The target was a MafI family immunity protein from Microbulbifer, possibly just one domain of it. Its site was mostly helical, combining acidic side chains with nonpolar patches and small residues.

Target sequence: MSTINMEYLIKEGRELLQNLEDLASSYHVKSDMHEKLSWETVGIGGMLSQLVSGSELTYSLISSNLEKEWGQELVDSHPDLFKRVYRFRDAYYRAKNT

Starting nanobody (VHH): QVQLVESGGGLVQAGDSLTLSCAASGRTDSIYAMGWFRQHPGKEREFVASINVFTGRTYYADSVKGRFTISRDDVKNMVYLQMNSLKPEDTAVYYCAAGRNFLRFSDPGYVDYWGQGTQVTVSS

Predicted starting complex, target first:
Amino acid sequence: MSTINMEYLIKEGRELLQNLEDLASSYHVKSDMHEKLSWETVGIGGMLSQLVSGSELTYSLISSNLEKEWGQELVDSHPDLFKRVYRFRDAYYRAKNT
Amino acid sequence: QVQLVESGGGLVQAGDSLTLSCAASGRTDSIYAMGWFRQHPGKEREFVASINVFTGRTYYADSVKGRFTISRDDVKNMVYLQMNSLKPEDTAVYYCAAGRNFLRFSDPGYVDYWGQGTQVTVSS
Repeated sequence: MSTINMEYLIKEGRELLQNLEDLASSYHVKSDMHEKLSWETVGIGGMLSQLVSGSELTYSLISSNLEKEWGQELVDSHPDLFKRVYRFRDAYYRAKNT
Repeated sequence: QVQLVESGGGLVQAGDSLTLSCAASGRTDSIYAMGWFRQHPGKEREFVASINVFTGRTYYADSVKGRFTISRDDVKNMVYLQMNSLKPEDTAVYYCAAGRNFLRFSDPGYVDYWGQGTQVTVSS
């Protein structure tokens, strides 16, 4: 019987927010890249808020669109971060449907 | 529905310190940015400071950096603005603000909820 490790998922979400905020800080605040990263943090932040508070998990994920959302430049320059965000979204989806 | 209620404003002299408080209530489970804006007479609201409730990261407007400190009490859903070395140009209505987009929070268009404001007046 497998169990989702909620403590691990929450820890990963906090680290992802920190890493995404750090990356966004390397771009000008008015740049398209900063805006793209800001919306990623909104999504992860919302999911994380529900996980931390124990609220009903209500986010609908369109995870198949993550590569399109990021665009090739961002994916190619930060492939490991992209994979971690993808896996976080997937784990959230599994938690929502358990 | 999030409600934000500011307190702590008043009249002080240049060089004084003042602490503003903001109590957040309601459905706060989607809010991860909180902070302060201010509005000088006849001008648009301007960003003062923000805090990320998950990472603790803070951001300050250049005009207040080194003088103002934002902090949060997670248990009480309270945000504080400690204002030191106040100047007459800090005179404004100070608004508590909250929203879901910390990285864009310095733009008032990305604020989801506003308080009613508290007046701070700094006399010379």

Numbering was sequential along each chain, not by antibody convention. No binder was made or assayed; all structures and outcomes were computed. Each trial mutated the reference, meaning the best nanobody so far.

Trial 1 made Arg104Tyr in CDR3, where arginine formed a salt bridge with target Glu35 and rested against Ser38. The modelled interaction got weaker. Tyrosine kept the Ser38 contact and hydrogen-bonded to target His34 and the Val29 backbone, but these bonds apparently did not compensate for losing the charge pair and binder Tyr110's contact with target Trp39.

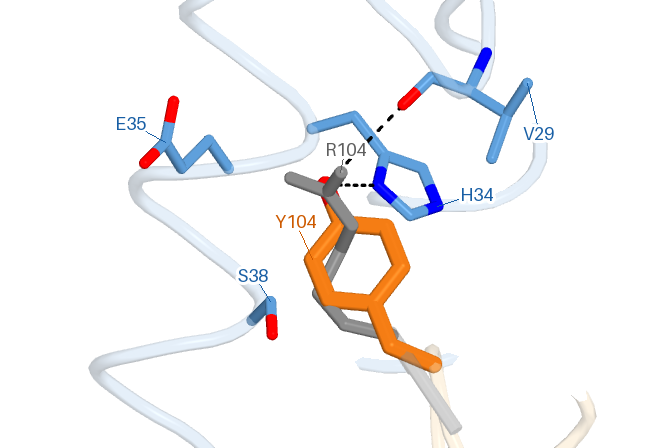
Arg104Tyr beside target Val29, His34, Glu35 and Ser38, with the old side chain gray, the new one orange and target residues blue. Here and below, any dashes link polar atoms that lie close in one sampled model; the text follows the consensus of the predictions, so the two can differ.

Trial 2 combined Phe102Lys and Tyr110Phe in CDR3, whose original rings lay against target Glu21 and Trp39, respectively. The variant ranked far lower. No reliable binding mode emerged, and the two mutations' effects could not be separated.

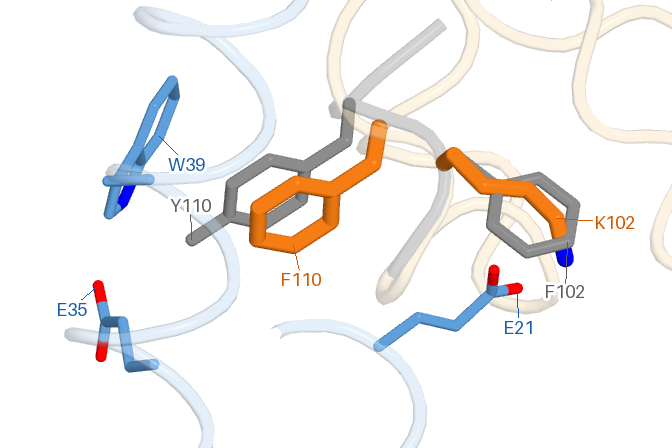
Phe102Lys and Tyr110Phe with target Glu21, Glu35 and Trp39.

In trial 3, Leu103Ile changed a CDR3 leucine nestled among target Glu21, Ala24, Ser38 and Thr41. This was expected to hurt. Isoleucine exchanged the Ala24 contact for one with target His34, suggesting that branching nearer the backbone fitted this spot less well despite equal size.

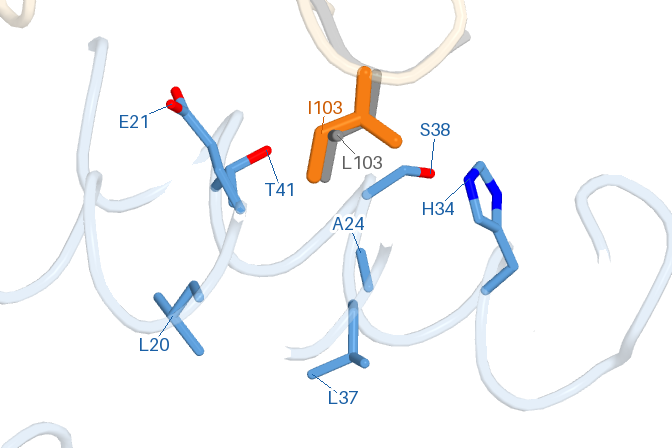
Leu103Ile among target Glu21, Ala24, His34, Ser38 and Thr41.

Trial 4 paired Tyr32Phe in CDR1 with Leu103Thr. The tyrosine hydrogen-bonded to target Thr41 and covered Thr41, Val42 and Gly45; the leucine sat between target Glu21, Ala24, Ser38 and Thr41. The modelled interface deteriorated sharply, leaving the binder's placement uncertain. The missing tyrosine hydroxyl, the smaller polar residue at 103, or both could have been responsible.

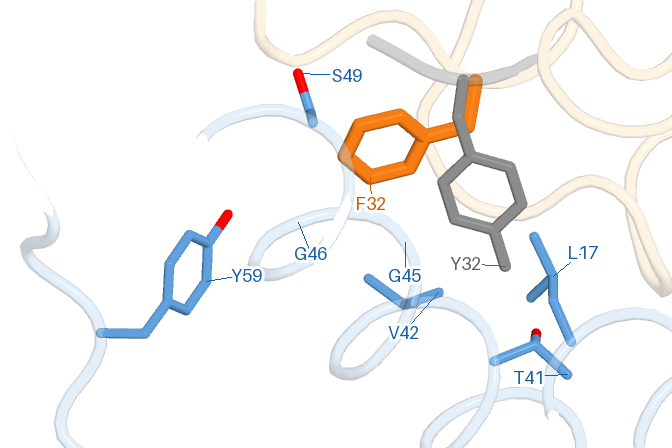
Tyr32Phe near target Thr41, Val42 and Gly45.

Trial 5 tested Phe102Arg, replacing the ring that leaned on target Glu21. It was expected to reduce affinity greatly, and no trustworthy complex was obtained. A positive charge beside glutamate might seem attractive, but binder Arg57 already paired with Glu21, and the ring may have supported CDR3's shape.

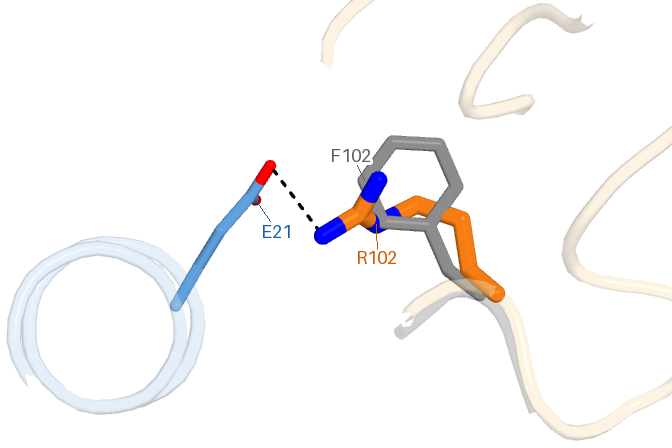
Phe102Arg next to target Glu21.

Trial 6 introduced Arg100His at a CDR3 residue that contacted target Val42. The design ranked lower. Histidine only grazed Val42, while binder Arg104 lost its salt bridge to target Glu35 and binder Tyr110 left target Trp39. Arginine's longer chain probably provided packing that helped position the loop.

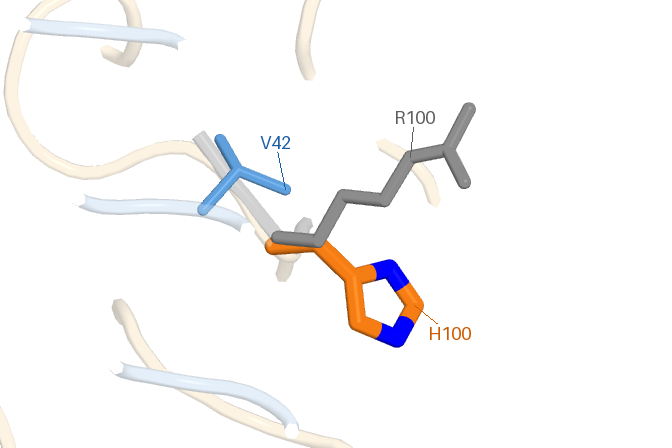
Arg100His beside target Val42.

Trial 7 placed Leu103Tyr where leucine met target Glu21, Ala24, Ser38 and Thr41. The modelled interaction became much weaker, with no dependable docking position. The rigid ring was plausibly too bulky for the space.

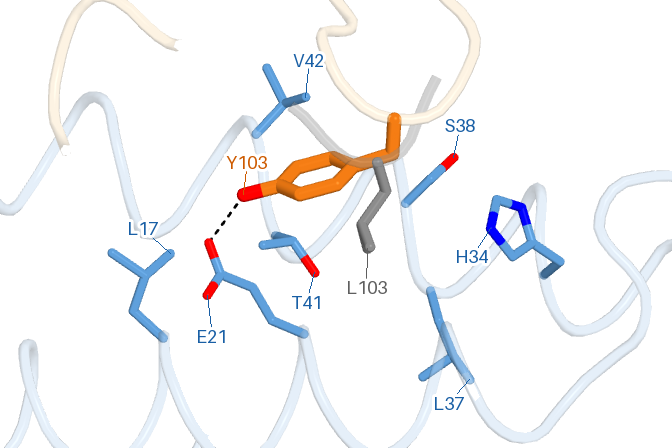
Leu103Tyr with target Glu21, His34, Ser38 and Thr41.

Trial 8 joined Phe54Asp in CDR2 with Asn101Phe in CDR3. Phe54 packed against target Leu17, Leu48 and Ser49, and its backbone hydrogen-bonded to Arg14; Asn101 hydrogen-bonded to target Ser38 and touched Val42. The pair was expected to hurt badly, and the complex could not be modelled with confidence. A charge among leucines was a likely liability, though this trial could not apportion blame.

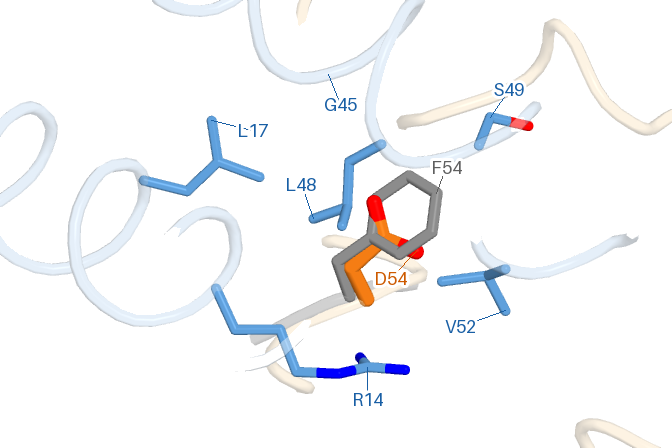
Phe54Asp, overlaid on the earlier pose, near target Arg14, Leu17, Leu48 and Ser49.

Trial 9 made Thr55Ser in CDR2, where threonine touched target Gln18 and hydrogen-bonded to Glu21. The modelled interface improved, and this variant became the reference. Serine had only marginal contact with Glu21, but binder Phe54 gained packing on target Gly45. Removing a methyl group may have let the neighboring ring settle closer.

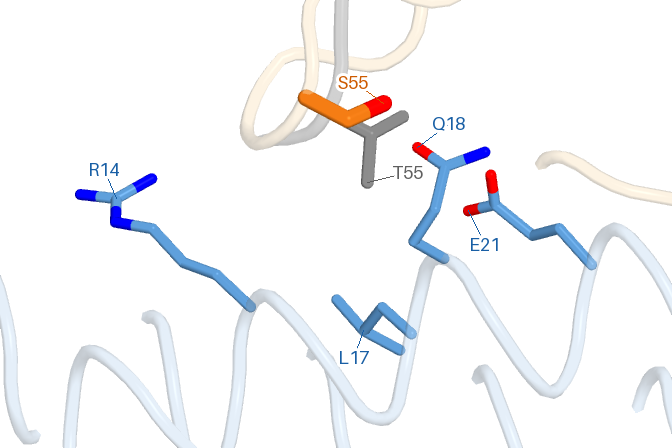
Thr55Ser near target Leu17, Gln18 and Glu21.

In trial 10, Phe54His replaced the ring lying on target Leu17, Gly45, Leu48 and Ser49, at the position whose backbone bonded to Arg14. This was expected to enhance affinity, and it was carried forward alongside Ser55. Histidine lost the Arg14 bond but still packed against both leucines and Ser49, and it hydrogen-bonded to the Gly45 backbone. The patch seemingly accepted a polar ring that could find a partner.

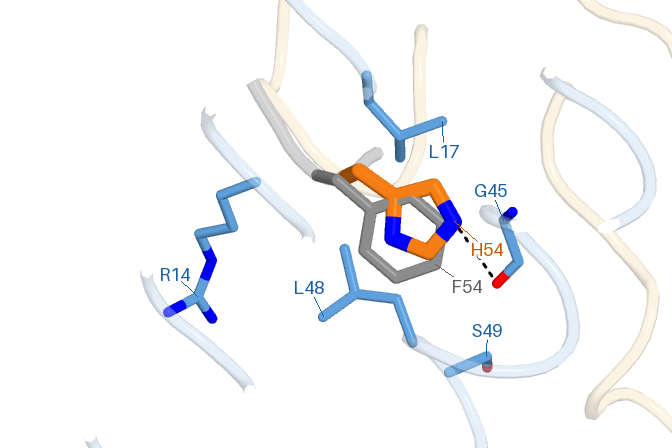
Phe54His with target Arg14, Leu17, Gly45, Leu48 and Ser49.

Trial 11 applied Asn52Tyr to a CDR2 asparagine that hydrogen-bonded to target Glu21. The result ranked much lower and lacked a credible bound arrangement. Tyrosine probably crowded the area where several binder residues converged on that glutamate.

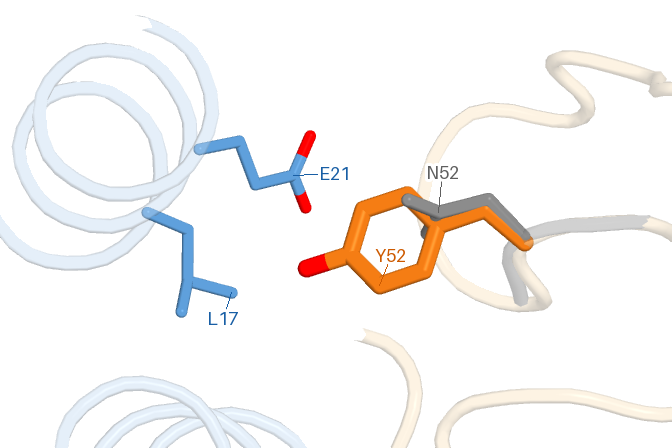
Asn52Tyr, overlaid on the earlier pose, near target Leu17 and Glu21.

Trial 12 tried Tyr110Leu at the CDR3 ring touching target Trp39. The modelled interface deteriorated markedly. Leucine still reached Trp39, although binder His54 lost contact with target Ser49. These small changes did not explain so large a drop.

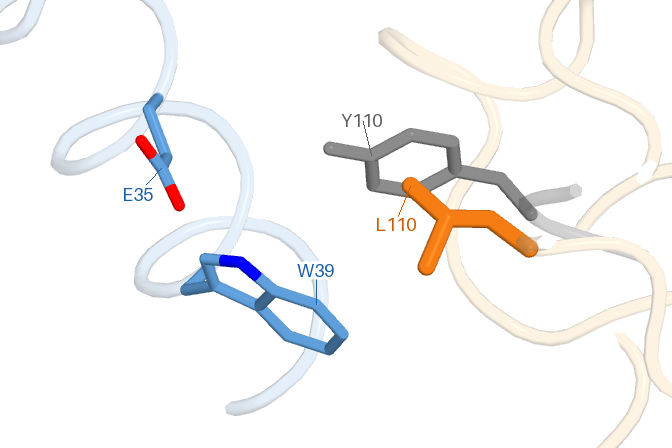
Tyr110Leu beside target Glu35 and Trp39.

Trial 13 combined Ser30Met in CDR1 with Leu103Tyr. The serine only brushed target Tyr59, while the leucine now contacted target Glu21, Ser38 and Thr41. A large reduction in affinity was expected, and the binding mode was unresolved. Tyr103 had been similarly damaging alone, so methionine's own effect remained unknown.

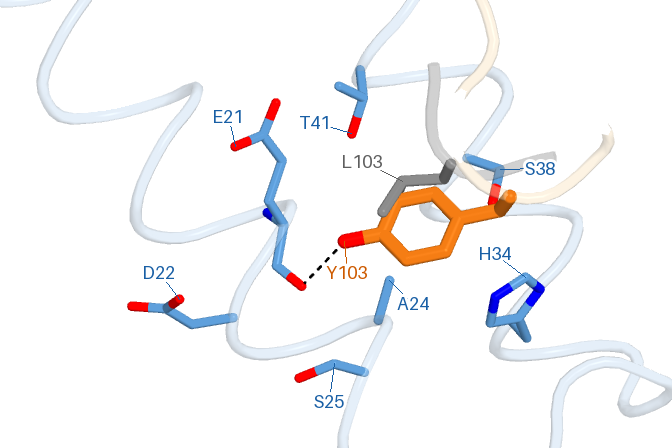
Leu103Tyr among target Glu21, Ala24, Ser38 and Thr41.

With Tyr110Lys, trial 14 changed the residue resting on target Trp39. The modelled interaction got far weaker, and no convincing complex formed. Together with the leucine result, this suggested that tyrosine's broad ring mattered, perhaps by supporting CDR3 itself.

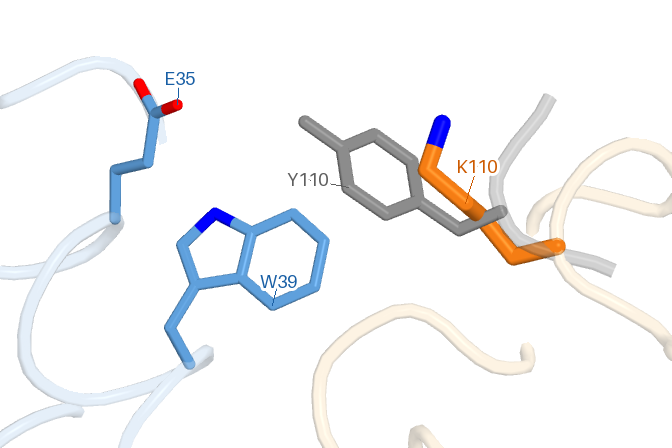
Tyr110Lys near target Glu35 and Trp39.

Trial 15 examined Asn101Phe alone, removing the side chain that hydrogen-bonded to target Ser38 and touched Val42. It was expected to hurt considerably. Phenylalanine packed against target Ser38, Trp39 and Val42, but the hydrogen bond disappeared. Binder Leu103 left target Thr41, and binder Arg104 traded its salt bridge with target Glu35 for hydrogen bonds to Val29 and His34. The larger ring appeared to displace its neighbors.

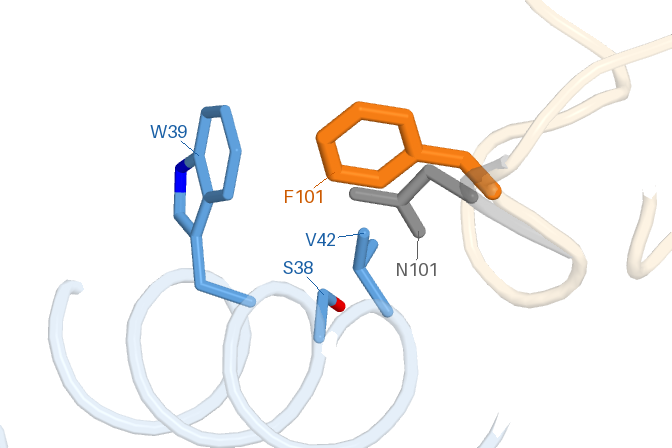
Asn101Phe against target Ser38, Trp39 and Val42.

Trial 16 made Asp29Phe in CDR1. The aspartate had a backbone hydrogen bond to target Ser49 and both touched and hydrogen-bonded to Gln50. The variant ranked far below the reference, and its placement was unreliable. A large nonpolar ring likely suited this polar edge poorly.

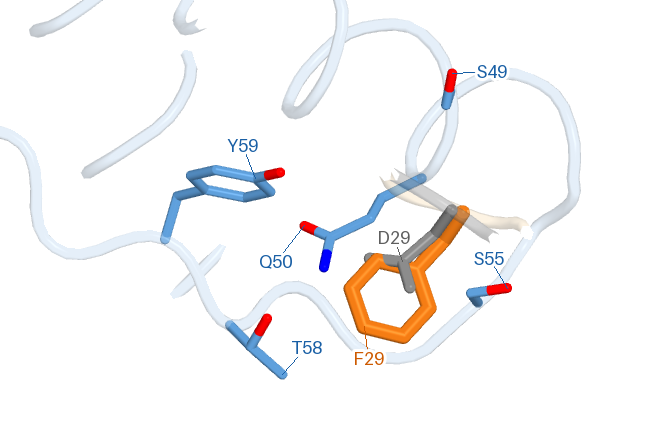
Asp29Phe near target Ser49 and Gln50.

Trial 17 paired Asn52Ala with His54Phe. Asn52 hydrogen-bonded to target Glu21; His54 packed against target Leu17, Leu48 and Ser49 and bonded to the Gly45 backbone. The modelled interaction got stronger, making this the reference. Alanine scarcely reached Glu21, but binder Ser55 now hydrogen-bonded to it, and binder Arg57 bonded to the backbone of target Gln18. Phe54 regained its backbone bond to target Arg14 and covered Leu17, Gly45, Leu48, Ser49 and Val52. Binder Tyr32 shifted from target Thr41 toward Gly46. This design differed from the lower-ranked trial 9 variant only by Ala52, so the smaller residue helped when Phe54 was present, perhaps by letting CDR2 sit closer.

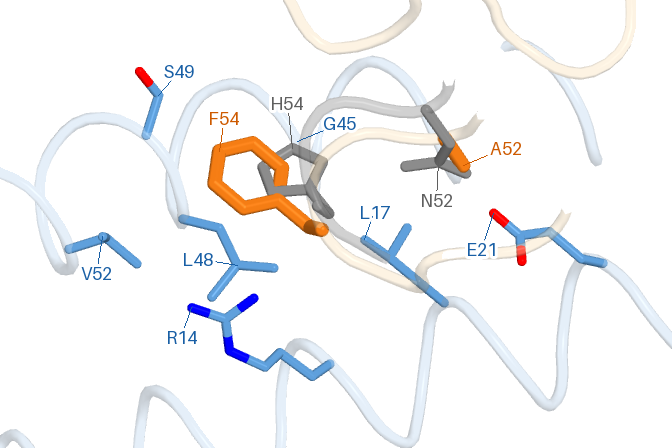
Asn52Ala and His54Phe with target Arg14, Leu17, Glu21, Gly45, Leu48, Ser49 and Val52.

The trial 17 design was best overall. It carried Asn52Ala and Thr55Ser, ranked far above the start, and had a confidently predicted interface.

Final nanobody: QVQLVESGGGLVQAGDSLTLSCAASGRTDSIYAMGWFRQHPGKEREFVASIAVFSGRTYYADSVKGRFTISRDDVKNMVYLQMNSLKPEDTAVYYCAAGRNFLRFSDPGYVDYWGQGTQVTVSS

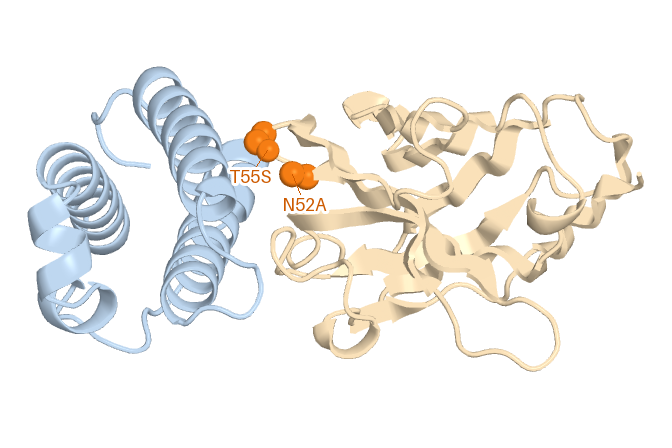
The final complex, with the target pale blue, the binder pale orange and side chains differing from the start as orange spheres.

The predictions favored a compact CDR2, with small residues at binder positions 52 and 55 around a ring at 54, phenylalanine or histidine, covering target Leu17, Leu48 and Ser49. Binder Arg57, never varied, supplied positive charge to target Glu21 and Asp22. In CDR1, polar Asp29 met target Ser49, and Tyr32 lay over target Gly45 and Gly46.

In CDR3, the predictions favored the original side chains: long Arg100 against target Val42, small polar Asn101 bonding to target Ser38, and Leu103 fitting between target Glu21, Ala24 and Ser38. Binder Phe102, Arg104 and Tyr110 also outranked their replacements, although the final interface showed no contacts for either ring and no Arg104 salt bridge. The changes to avoid, by these predictions, were bulky aromatics at binder positions 29, 52, 101 and 103, and positive charges in place of the rings at 102 and 110.